# Minibinder edits against a bacterial NifU N-terminal domain protein

The target was a bacterial protein containing a NifU N-terminal domain, from the NIF system for iron-sulfur cluster assembly. The site spanned its N-terminal helix and neighbouring loop, strand and helix segments.

Target sequence: MDEAVIKYYRRLLREDFPNSGALDNPTIFVEAVGEKLINCGNTGNYMQLYLLVTDRRITDIKYLCACEPVANVAVEVLCSIVRGKTLDEAADLTVEPFYQSIESRDEKLRGKVLGLLELLKVGLTPYLTGVKKIS

Starting binder, 83 residues: NKRAEKLFEFAEKIIENFSGETREFFEEFLDELEEEYEEFGEDEEVIEKLLDELIKLLVYFLFNFNPKNSEFIKEFKFILLEN

The two are predicted to dock like this:
């Protein structure tokens, strides 16, 4: 594992995982259960994203997970990147901002980031296509 | 520092319950802390920060991954109280 990813995780641990937590009455809620990208070495892994959206802008995002440490790094960075973005900007997100923020292109990190971006798109797609409307 | 040594030994024990990439990650994590402990073990401020980090990791392990391991929780509490 790239040392930069480990150092990032140590920072998150010292900061008590600042983006962790649930949001009440989320505009968008999406989860993945038992998927390889969030395997934490035991049974019962999961990843949940809670988004508040106003005027098609993500005003807040938080997560809850029982997930492996690399996925935990990825979701922390995801929350920091997408907060303040529009739904369209979040849907177009690539791996590059993650690489820049973490200062690593480790292949294990890349795999977790791609899986997490796919999870986010699953949550966003109904609102981008007009199937669901935001109040 | 006997408390630090017990916490490192306990962390190694807990990490053995993980497998694959998760175990490898935390083994590397722990190796970094051990290297810092060996290199800076006479600096009390550095040691206090390392121990705080290690305790946070262990709390995270015990209460988020394996609540069924009440024996580990008891052992952890004993180490913290033993001084």
């Amino acid at each position: 594992m790239d040392e930069a990813v480990i150092k990032y995780y140590r920072r998150l641990l010292r900061e008590d995982f600042p983006n962790s937590g649930a949001l009440d009455n989320p505009t968008i809620f999406v989860e993945a259960v038992g998927e390889k990208l969030i395997n934490c070495g035991n049974t019962g892994n999961y990843m949940q994203l809670y988004l508040l959206v106003t005027d098609r802008r993500i005003t807040d995002i938080k997560y809850l997970c029982a997930c492996e440490p690399v996925a935990n790094v990825a979701v922390e960075v995801l929350c920091s990147i997408v907060r303040g973005k529009t739904l369209d900007e979040a849907a177009d997100l690539t791996v590059e901002p993650f690489y820049q923020s973490i200062e690593s292109r480790d292949e294990k990190l890349r795999g977790k980031v791609l899986g997490l971006l796919e999870l986010l798109k699953v949550g966003l797609t109904p609102y981008l296509t007009g199937v669901k409307k935001i109040s | 520092n006997k408390r630090a040594e017990k916490l490192f030994e306990f962390a190694e024990k807990i990490i053995e319950n993980f497998s694959g990439e998760t175990r490898e990650f935390f083994e590397e994590f722990l190796d970094e802390l051990e290297e810092e402990y060996e290199e800076f073990g006479e600096d009390e401020e550095v040691i206090e920060k390392l121990l705080d980090e290690l305790i946070k990791l262990l709390v995270y392990f015990l209460f988020n991954f394996n609540p069924k391991n009440s024996e580990f929780i008891k052992e952890f509490k004993f180490i913290l109280l033993e001084n």

All structures and outcomes were computed, not measured, with binding judged from models of the complex. Each round edited the binder of the baseline, meaning the best design so far.

Round 1. Glu32 to Ser and Leu57 to Ala moved predicted binding upward. In helix 2, Glu32 had formed salt bridges with target Lys7 and Arg10 but lay near the like-charged Glu3. Serine hydrogen-bonded to Arg10 and probably relieved that repulsion. In helix 3, alanine still packed on target Leu13, as leucine had. Either edit could have helped, and both entered the baseline.

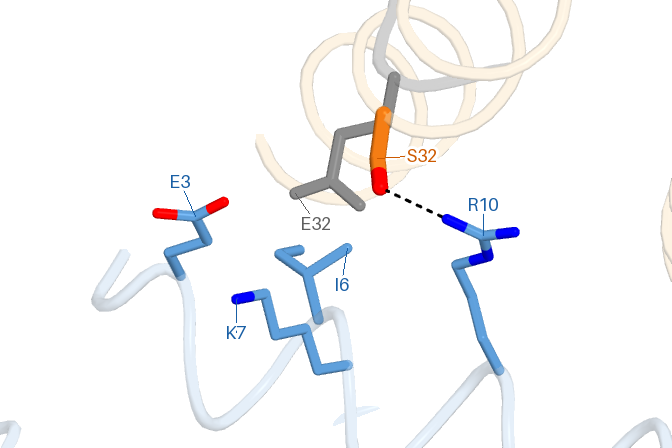
Glu32 to Ser near target Glu3, Lys7 and Arg10, with the old side chain gray, the new one orange and target residues blue. Here and below, any dashes link polar atoms that lie close in one sampled model; a bond that most other predictions lack is treated as absent in the text.

Round 2. With Glu53 to Gln and Ala57 to Val, the modelled grip was looser. Helix 3's Glu53 had formed salt bridges with target Arg10 and Arg14, whereas neutral glutamine hydrogen-bonded only to Arg10. Valine added packing on target Tyr9, apparently too little to offset the lost charge pairing. Neither edit was kept.

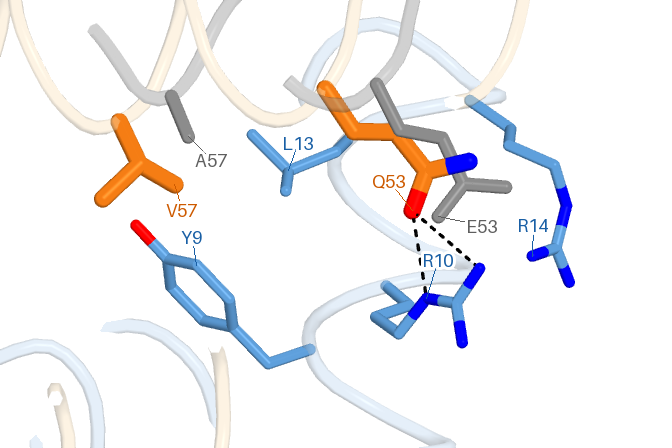
Glu53 to Gln and Ala57 to Val beside target Tyr9, Arg10, Leu13 and Arg14.

Round 3. The mutant with Glu36 to Tyr and Glu53 to Trp was predicted to bind far less avidly. Tyr36, in helix 2, gave up a salt bridge to target Arg10 and found no steady partner. Trp53 packed on target Arg10, Leu13 and Arg14 but could not pair with the arginines' charges. Removing both acids probably explained the drop, and the baseline stood.

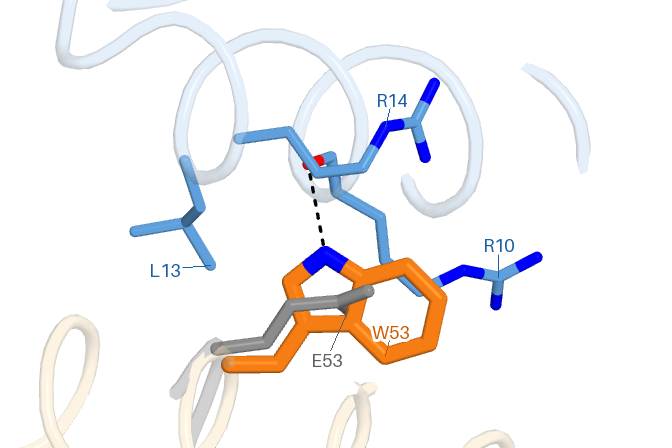
Glu53 to Trp beside target Arg10, Leu13 and Arg14.

Round 4. Phe25 to Ile and Phe65 to Leu looked like a downgrade in silico. Helix 2's Phe25 had covered a hydrophobic patch of target Met1, Ile6, Tyr9, Pro69 and Val70. Isoleucine lost Ile6 and Tyr9 and touched Glu68 and Lys108, probably poorer partners for it. Loop residue 65 traded packing on target Cys67 for a backbone hydrogen bond to Asn42. Both edits were dropped.

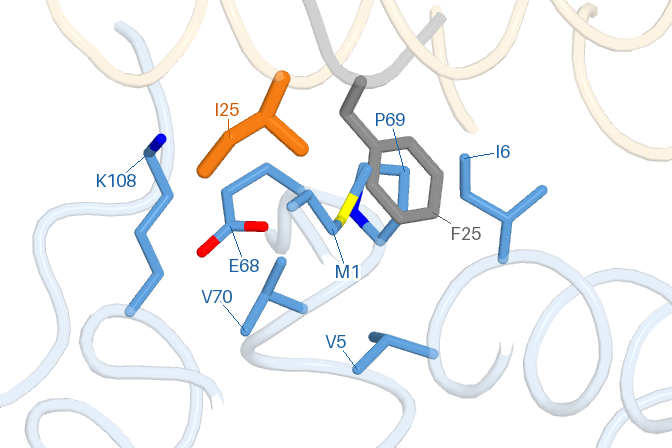
Phe25 to Ile among target Met1, Ile6, Glu68, Pro69, Val70 and Lys108.

Round 5. Glu24 to Ile and Glu53 to Leu were expected to leave the binder less able to bind. Ile24, in helix 2, lost a salt bridge to target Lys108 and made no stable contact. Leu53 packed on target Arg10 and Leu13 without the arginine salt bridges. Either lost charge could have mattered, and the baseline stayed.

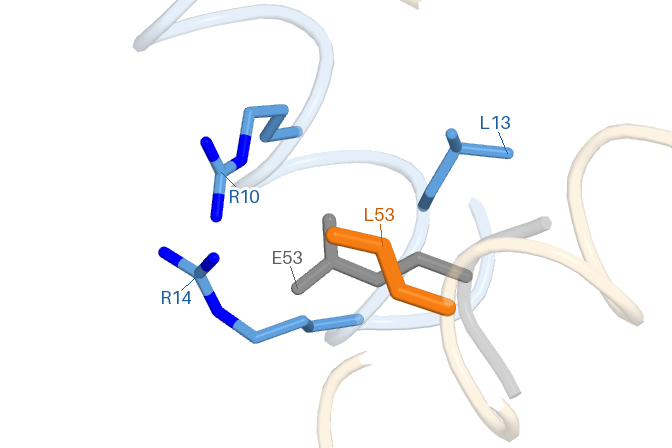
Glu53 to Leu beside target Arg10, Leu13 and Arg14.

Round 6. With Thr22 to Asn, Phe26 to Val and Phe29 to Met, all in helix 2, predicted binding ranked far below the baseline. Asn22 rested on target Glu68, which threonine had only grazed, while Val26 lost target Pro69. Met29 retained target Tyr9, Arg10 and Leu13 and added Ile6. These modest changes did not readily explain so large a drop. The variant was discarded.

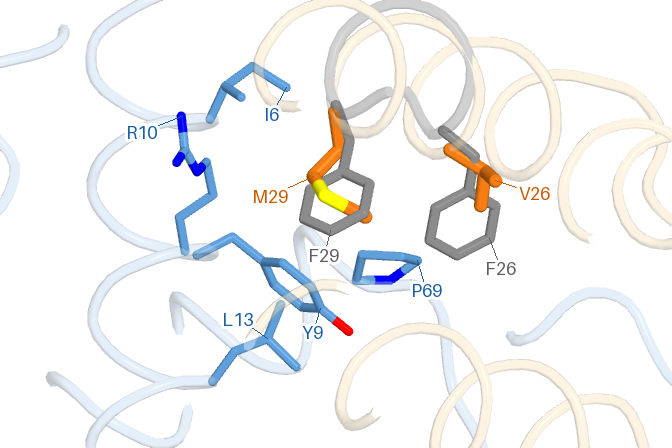
Phe29 to Met and Phe26 to Val facing target Ile6, Tyr9, Arg10, Leu13 and Pro69.

Round 7. Phe29 to Leu, Glu36 to Asn and Lys56 to Tyr shifted computed binding downward. Leu29 preserved the ring's contacts, but Asn36 reduced the salt bridge with target Arg10 to a hydrogen bond. In helix 3, Tyr56 still packed on target Leu13 but lost lysine's hydrogen bond to that backbone and its salt bridge to Asp16. The polar losses were the likelier cause, and nothing was kept.

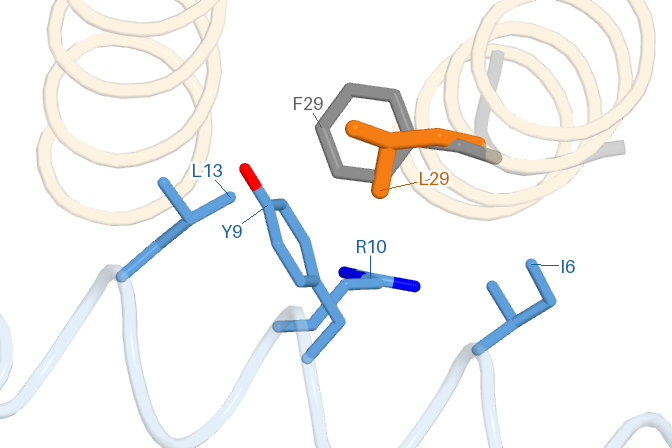
Phe29 to Leu beside target Ile6, Tyr9, Arg10 and Leu13.

Round 8. Glu28 to Asp and Tyr60 to Gln tightened the predicted grip. In helix 2, the shorter Asp28 hydrogen-bonded to the backbone of target Met1, where glutamate had simply packed. In helix 3, Gln60 exchanged tyrosine's bond to the target Cys67 backbone for one to Tyr9, and packed on Phe17. Better-placed polar groups may have helped at either position. Both edits joined the baseline.

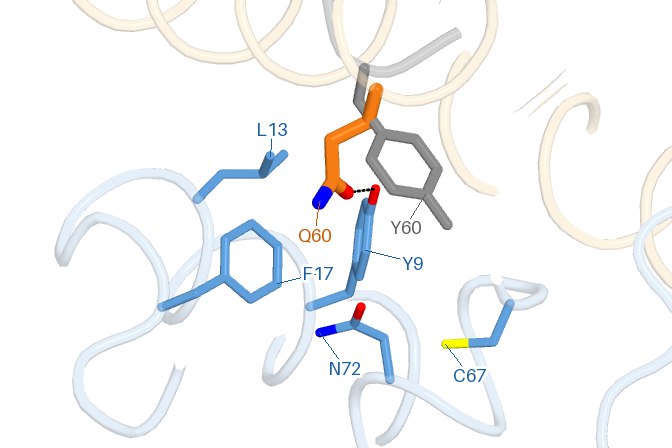
Tyr60 to Gln among target Tyr9, Phe17, Cys67 and Asn72.

Round 9. The Phe25 to Val and Phe65 to Tyr mutant was expected to bind less avidly. Like isoleucine, Val25 failed to reach target Ile6 and Tyr9, suggesting again that the patch needed a larger side chain. Tyr65 left target Cys40 and hydrogen-bonded to the backbone of Cys67 and Glu68, while binder Gln60 lost its bond to Tyr9. The baseline was unchanged.

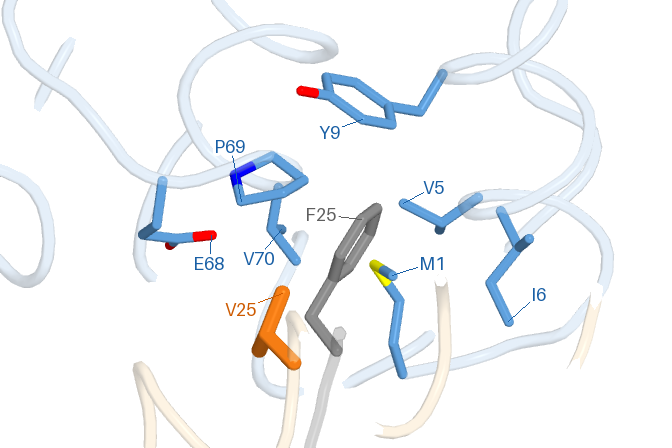
Phe25 to Val among target Met1, Ile6, Tyr9, Pro69 and Val70.

Round 10. Ser19 to Glu, Leu33 to Ile and Phe65 to Tyr looked like an upgrade in silico. Loop residue 19 had no steady target contact before or after, and Ile33 in helix 2 packed on target Arg10 as leucine had. Tyr65 moved from target Cys40 onto Cys67, Glu68 and Pro69 and hydrogen-bonded to Tyr9 and Asn72, although Gln60 again lost Tyr9. A ring able to both pack and hydrogen-bond was the plausible contributor, here with Phe25 intact, but it was never tested alone. All three edits were carried forward.

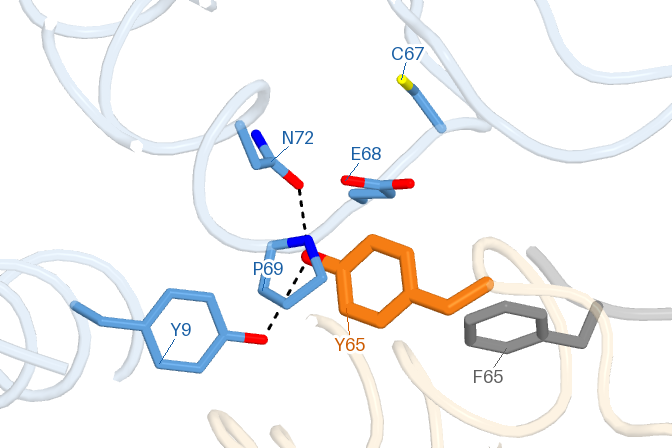
Phe65 to Tyr near target Tyr9, Cys67, Glu68, Pro69 and Asn72, with the old binder laid onto the new pose.

Round 11. Glu21 to Asp and Phe29 to Val left predicted binding about as strong as before. In helix 2, Glu21 had sat near the like-charged target Glu68; aspartate avoided it and formed a salt bridge with Lys108. Val29 kept target Tyr9 and gained Ile6 but lost Arg10 and Leu13. The effects may have cancelled or both been small. The baseline stayed.

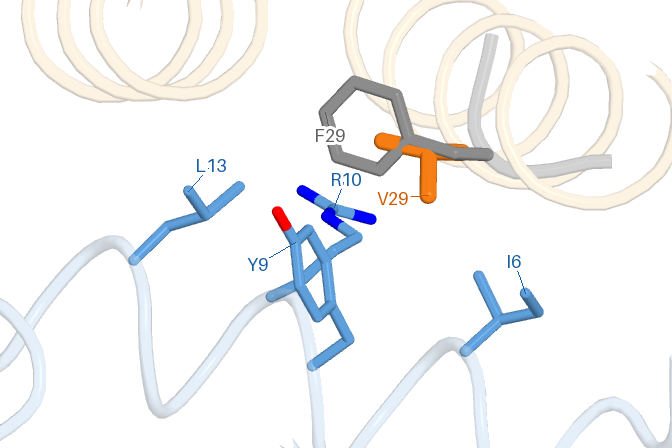
Phe29 to Val beside target Ile6, Tyr9, Arg10 and Leu13.

Round 12. With Glu21 to Asp and Lys49 to Glu, predicted binding ranked alongside the baseline. Asp21 again paired with target Lys108. Glu49, in helix 3, removed a positive charge near target Arg10 but gained no lasting contact. Tidying these charges apparently mattered little, and neither edit was adopted.

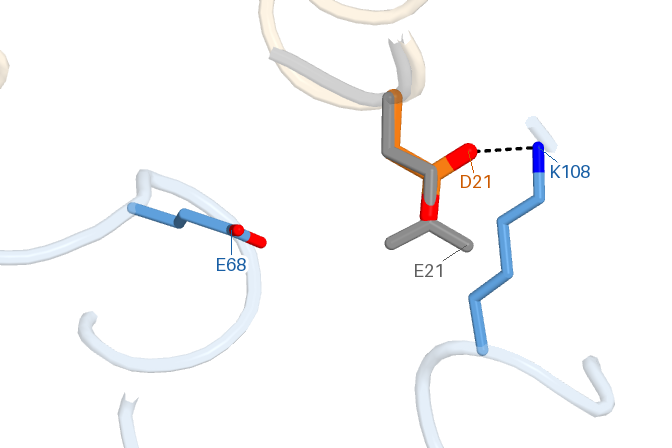
Glu21 to Asp near target Glu68 and Lys108.

Round 13. Glu21 to Asp and Phe25 to Val sent computed binding downward. Asp21 only packed on target Lys108 this time. Val25 again lost target Ile6 and Tyr9, and binder Tyr65 lost its bonds to Tyr9 and Asn72. Because Asp21 had appeared in variants that broke even, valine was the likelier cause. The baseline held.

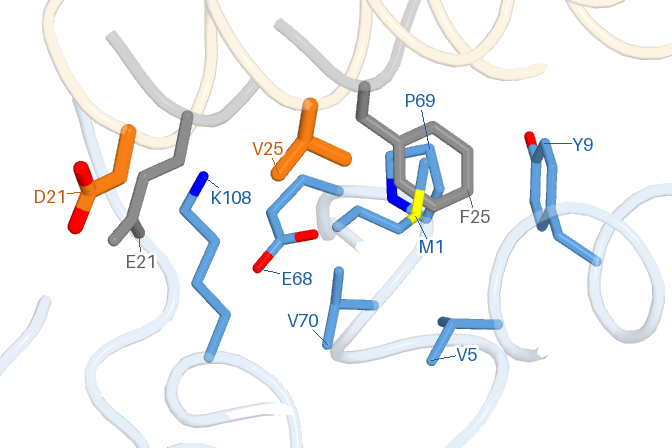
Phe25 to Val and Glu21 to Asp near target Met1, Tyr9, Glu68, Pro69, Val70 and Lys108.

Round 14. With Phe25 to Val and Lys49 to Leu, the predicted grip was far looser. The complex could not be placed confidently, so new contacts were unknown. The drop fitted the earlier losses of the Phe25 ring, though Leu49 may have added to it. Both edits were dropped.

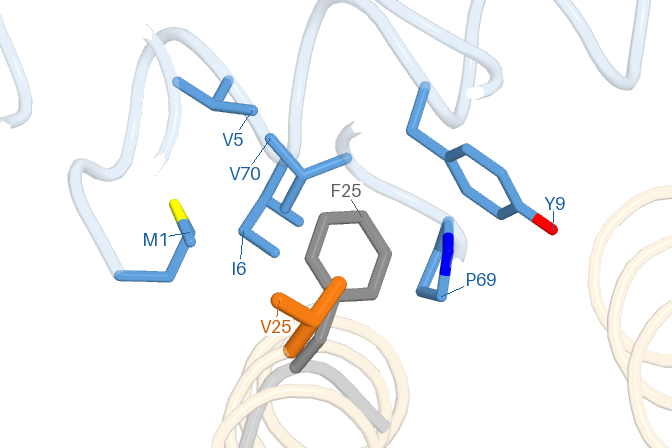
Phe25 to Val near target Met1, Ile6, Tyr9, Pro69 and Val70, with the variant laid onto the earlier design's pose.

Round 15. The Glu21 to Arg and Phe29 to Ile mutant was predicted to bind far less avidly. Again no reliable binding arrangement emerged. Arginine might have been repelled by target Lys108, and since leucine and valine at 29 had still docked, it was the more suspect edit. The baseline remained.

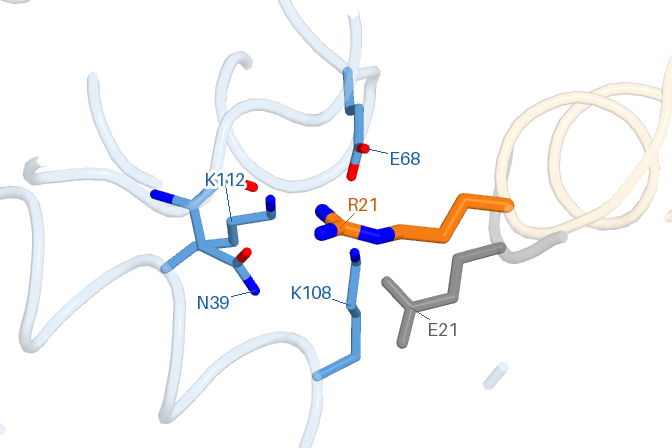
Glu21 to Arg near target Glu68, Lys108 and Lys112, with the variant laid onto the earlier design's pose.

Round 16. Phe29 to Val and Lys56 to Tyr came out as a computed downgrade. Val29 repeated its round 11 contacts. Tyr56 packed on target Leu13, Asp16 and Phe17 and hydrogen-bonded to Asp16, but lacked lysine's salt bridge and backbone bond. Since Val29 had been tolerated alongside Asp21, losing the lysine probably mattered more. Neither edit was kept.

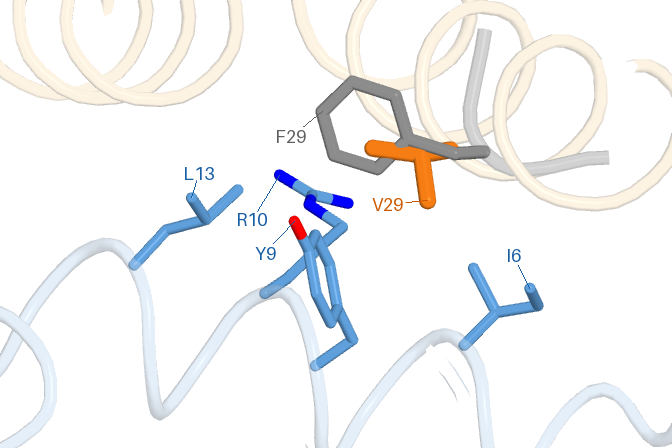
Phe29 to Val facing target Ile6, Tyr9, Arg10 and Leu13.

Round 17. Glu53 to Val and Lys56 to Tyr were expected to leave the binder far less able to bind. Val53 merely packed on target Leu13 and Arg14, and Tyr56 behaved as in round 16. Helix 3 thus lost its salt bridges to target Arg10, Arg14 and Asp16, which the added packing apparently could not replace. The baseline stood.

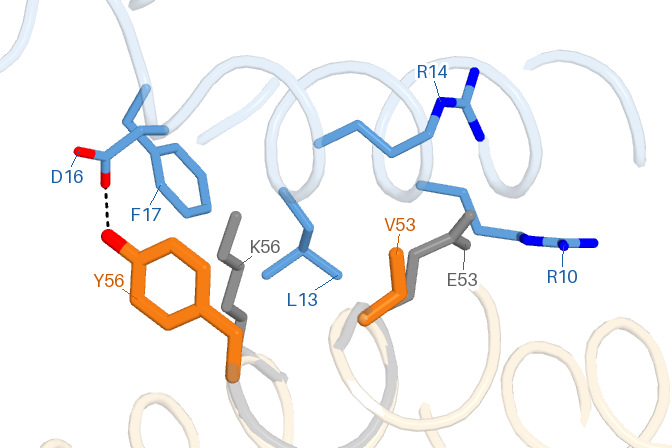
Lys56 to Tyr and Glu53 to Val beside target Arg10, Leu13, Arg14, Asp16 and Phe17.

The best design overall came from round 10 and included the edits of rounds 1 and 8. Its interface was modelled confidently, and its predicted binding ranked far above the start.

Final binder: NKRAEKLFEFAEKIIENFEGETREFFEDFLDSIEEEYEEFGEDEEVIEKLLDELIKALVQFLFNYNPKNSEFIKEFKFILLEN

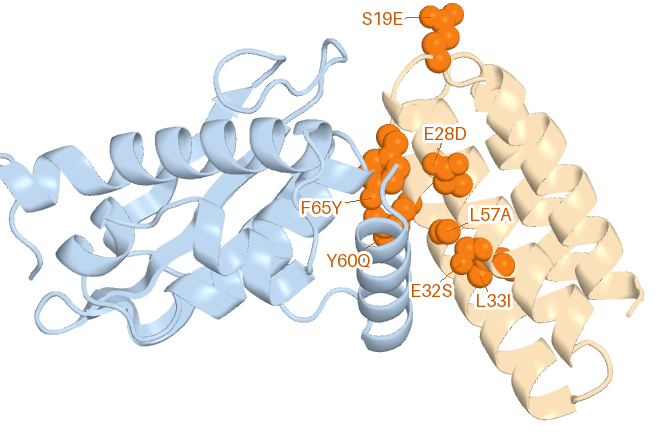
The final complex, with the target pale blue, the binder pale orange and side chains differing from the start as orange spheres.

Edits always came in combinations, so preferences at single positions were inferences. The predictions favored a large aromatic at binder position 25, spanning target Met1, Ile6, Tyr9, Pro69 and Val70. Around it they favored matched charges: Glu36 and Glu53 against the target's Arg10 and Arg14 patch, and Lys56 against its Asp16. They also favored designs with small side chains at 32 and 57, polar Asp28 and Gln60, and Tyr65 bonding to target Tyr9 and Asn72. Position 29 kept its phenylalanine but tolerated valine in one pairing. The changes to avoid were small branched residues at 25, neutral replacements at 36, 53 or 56 even when they packed well, and possibly arginine at 21 or a smaller residue at 26.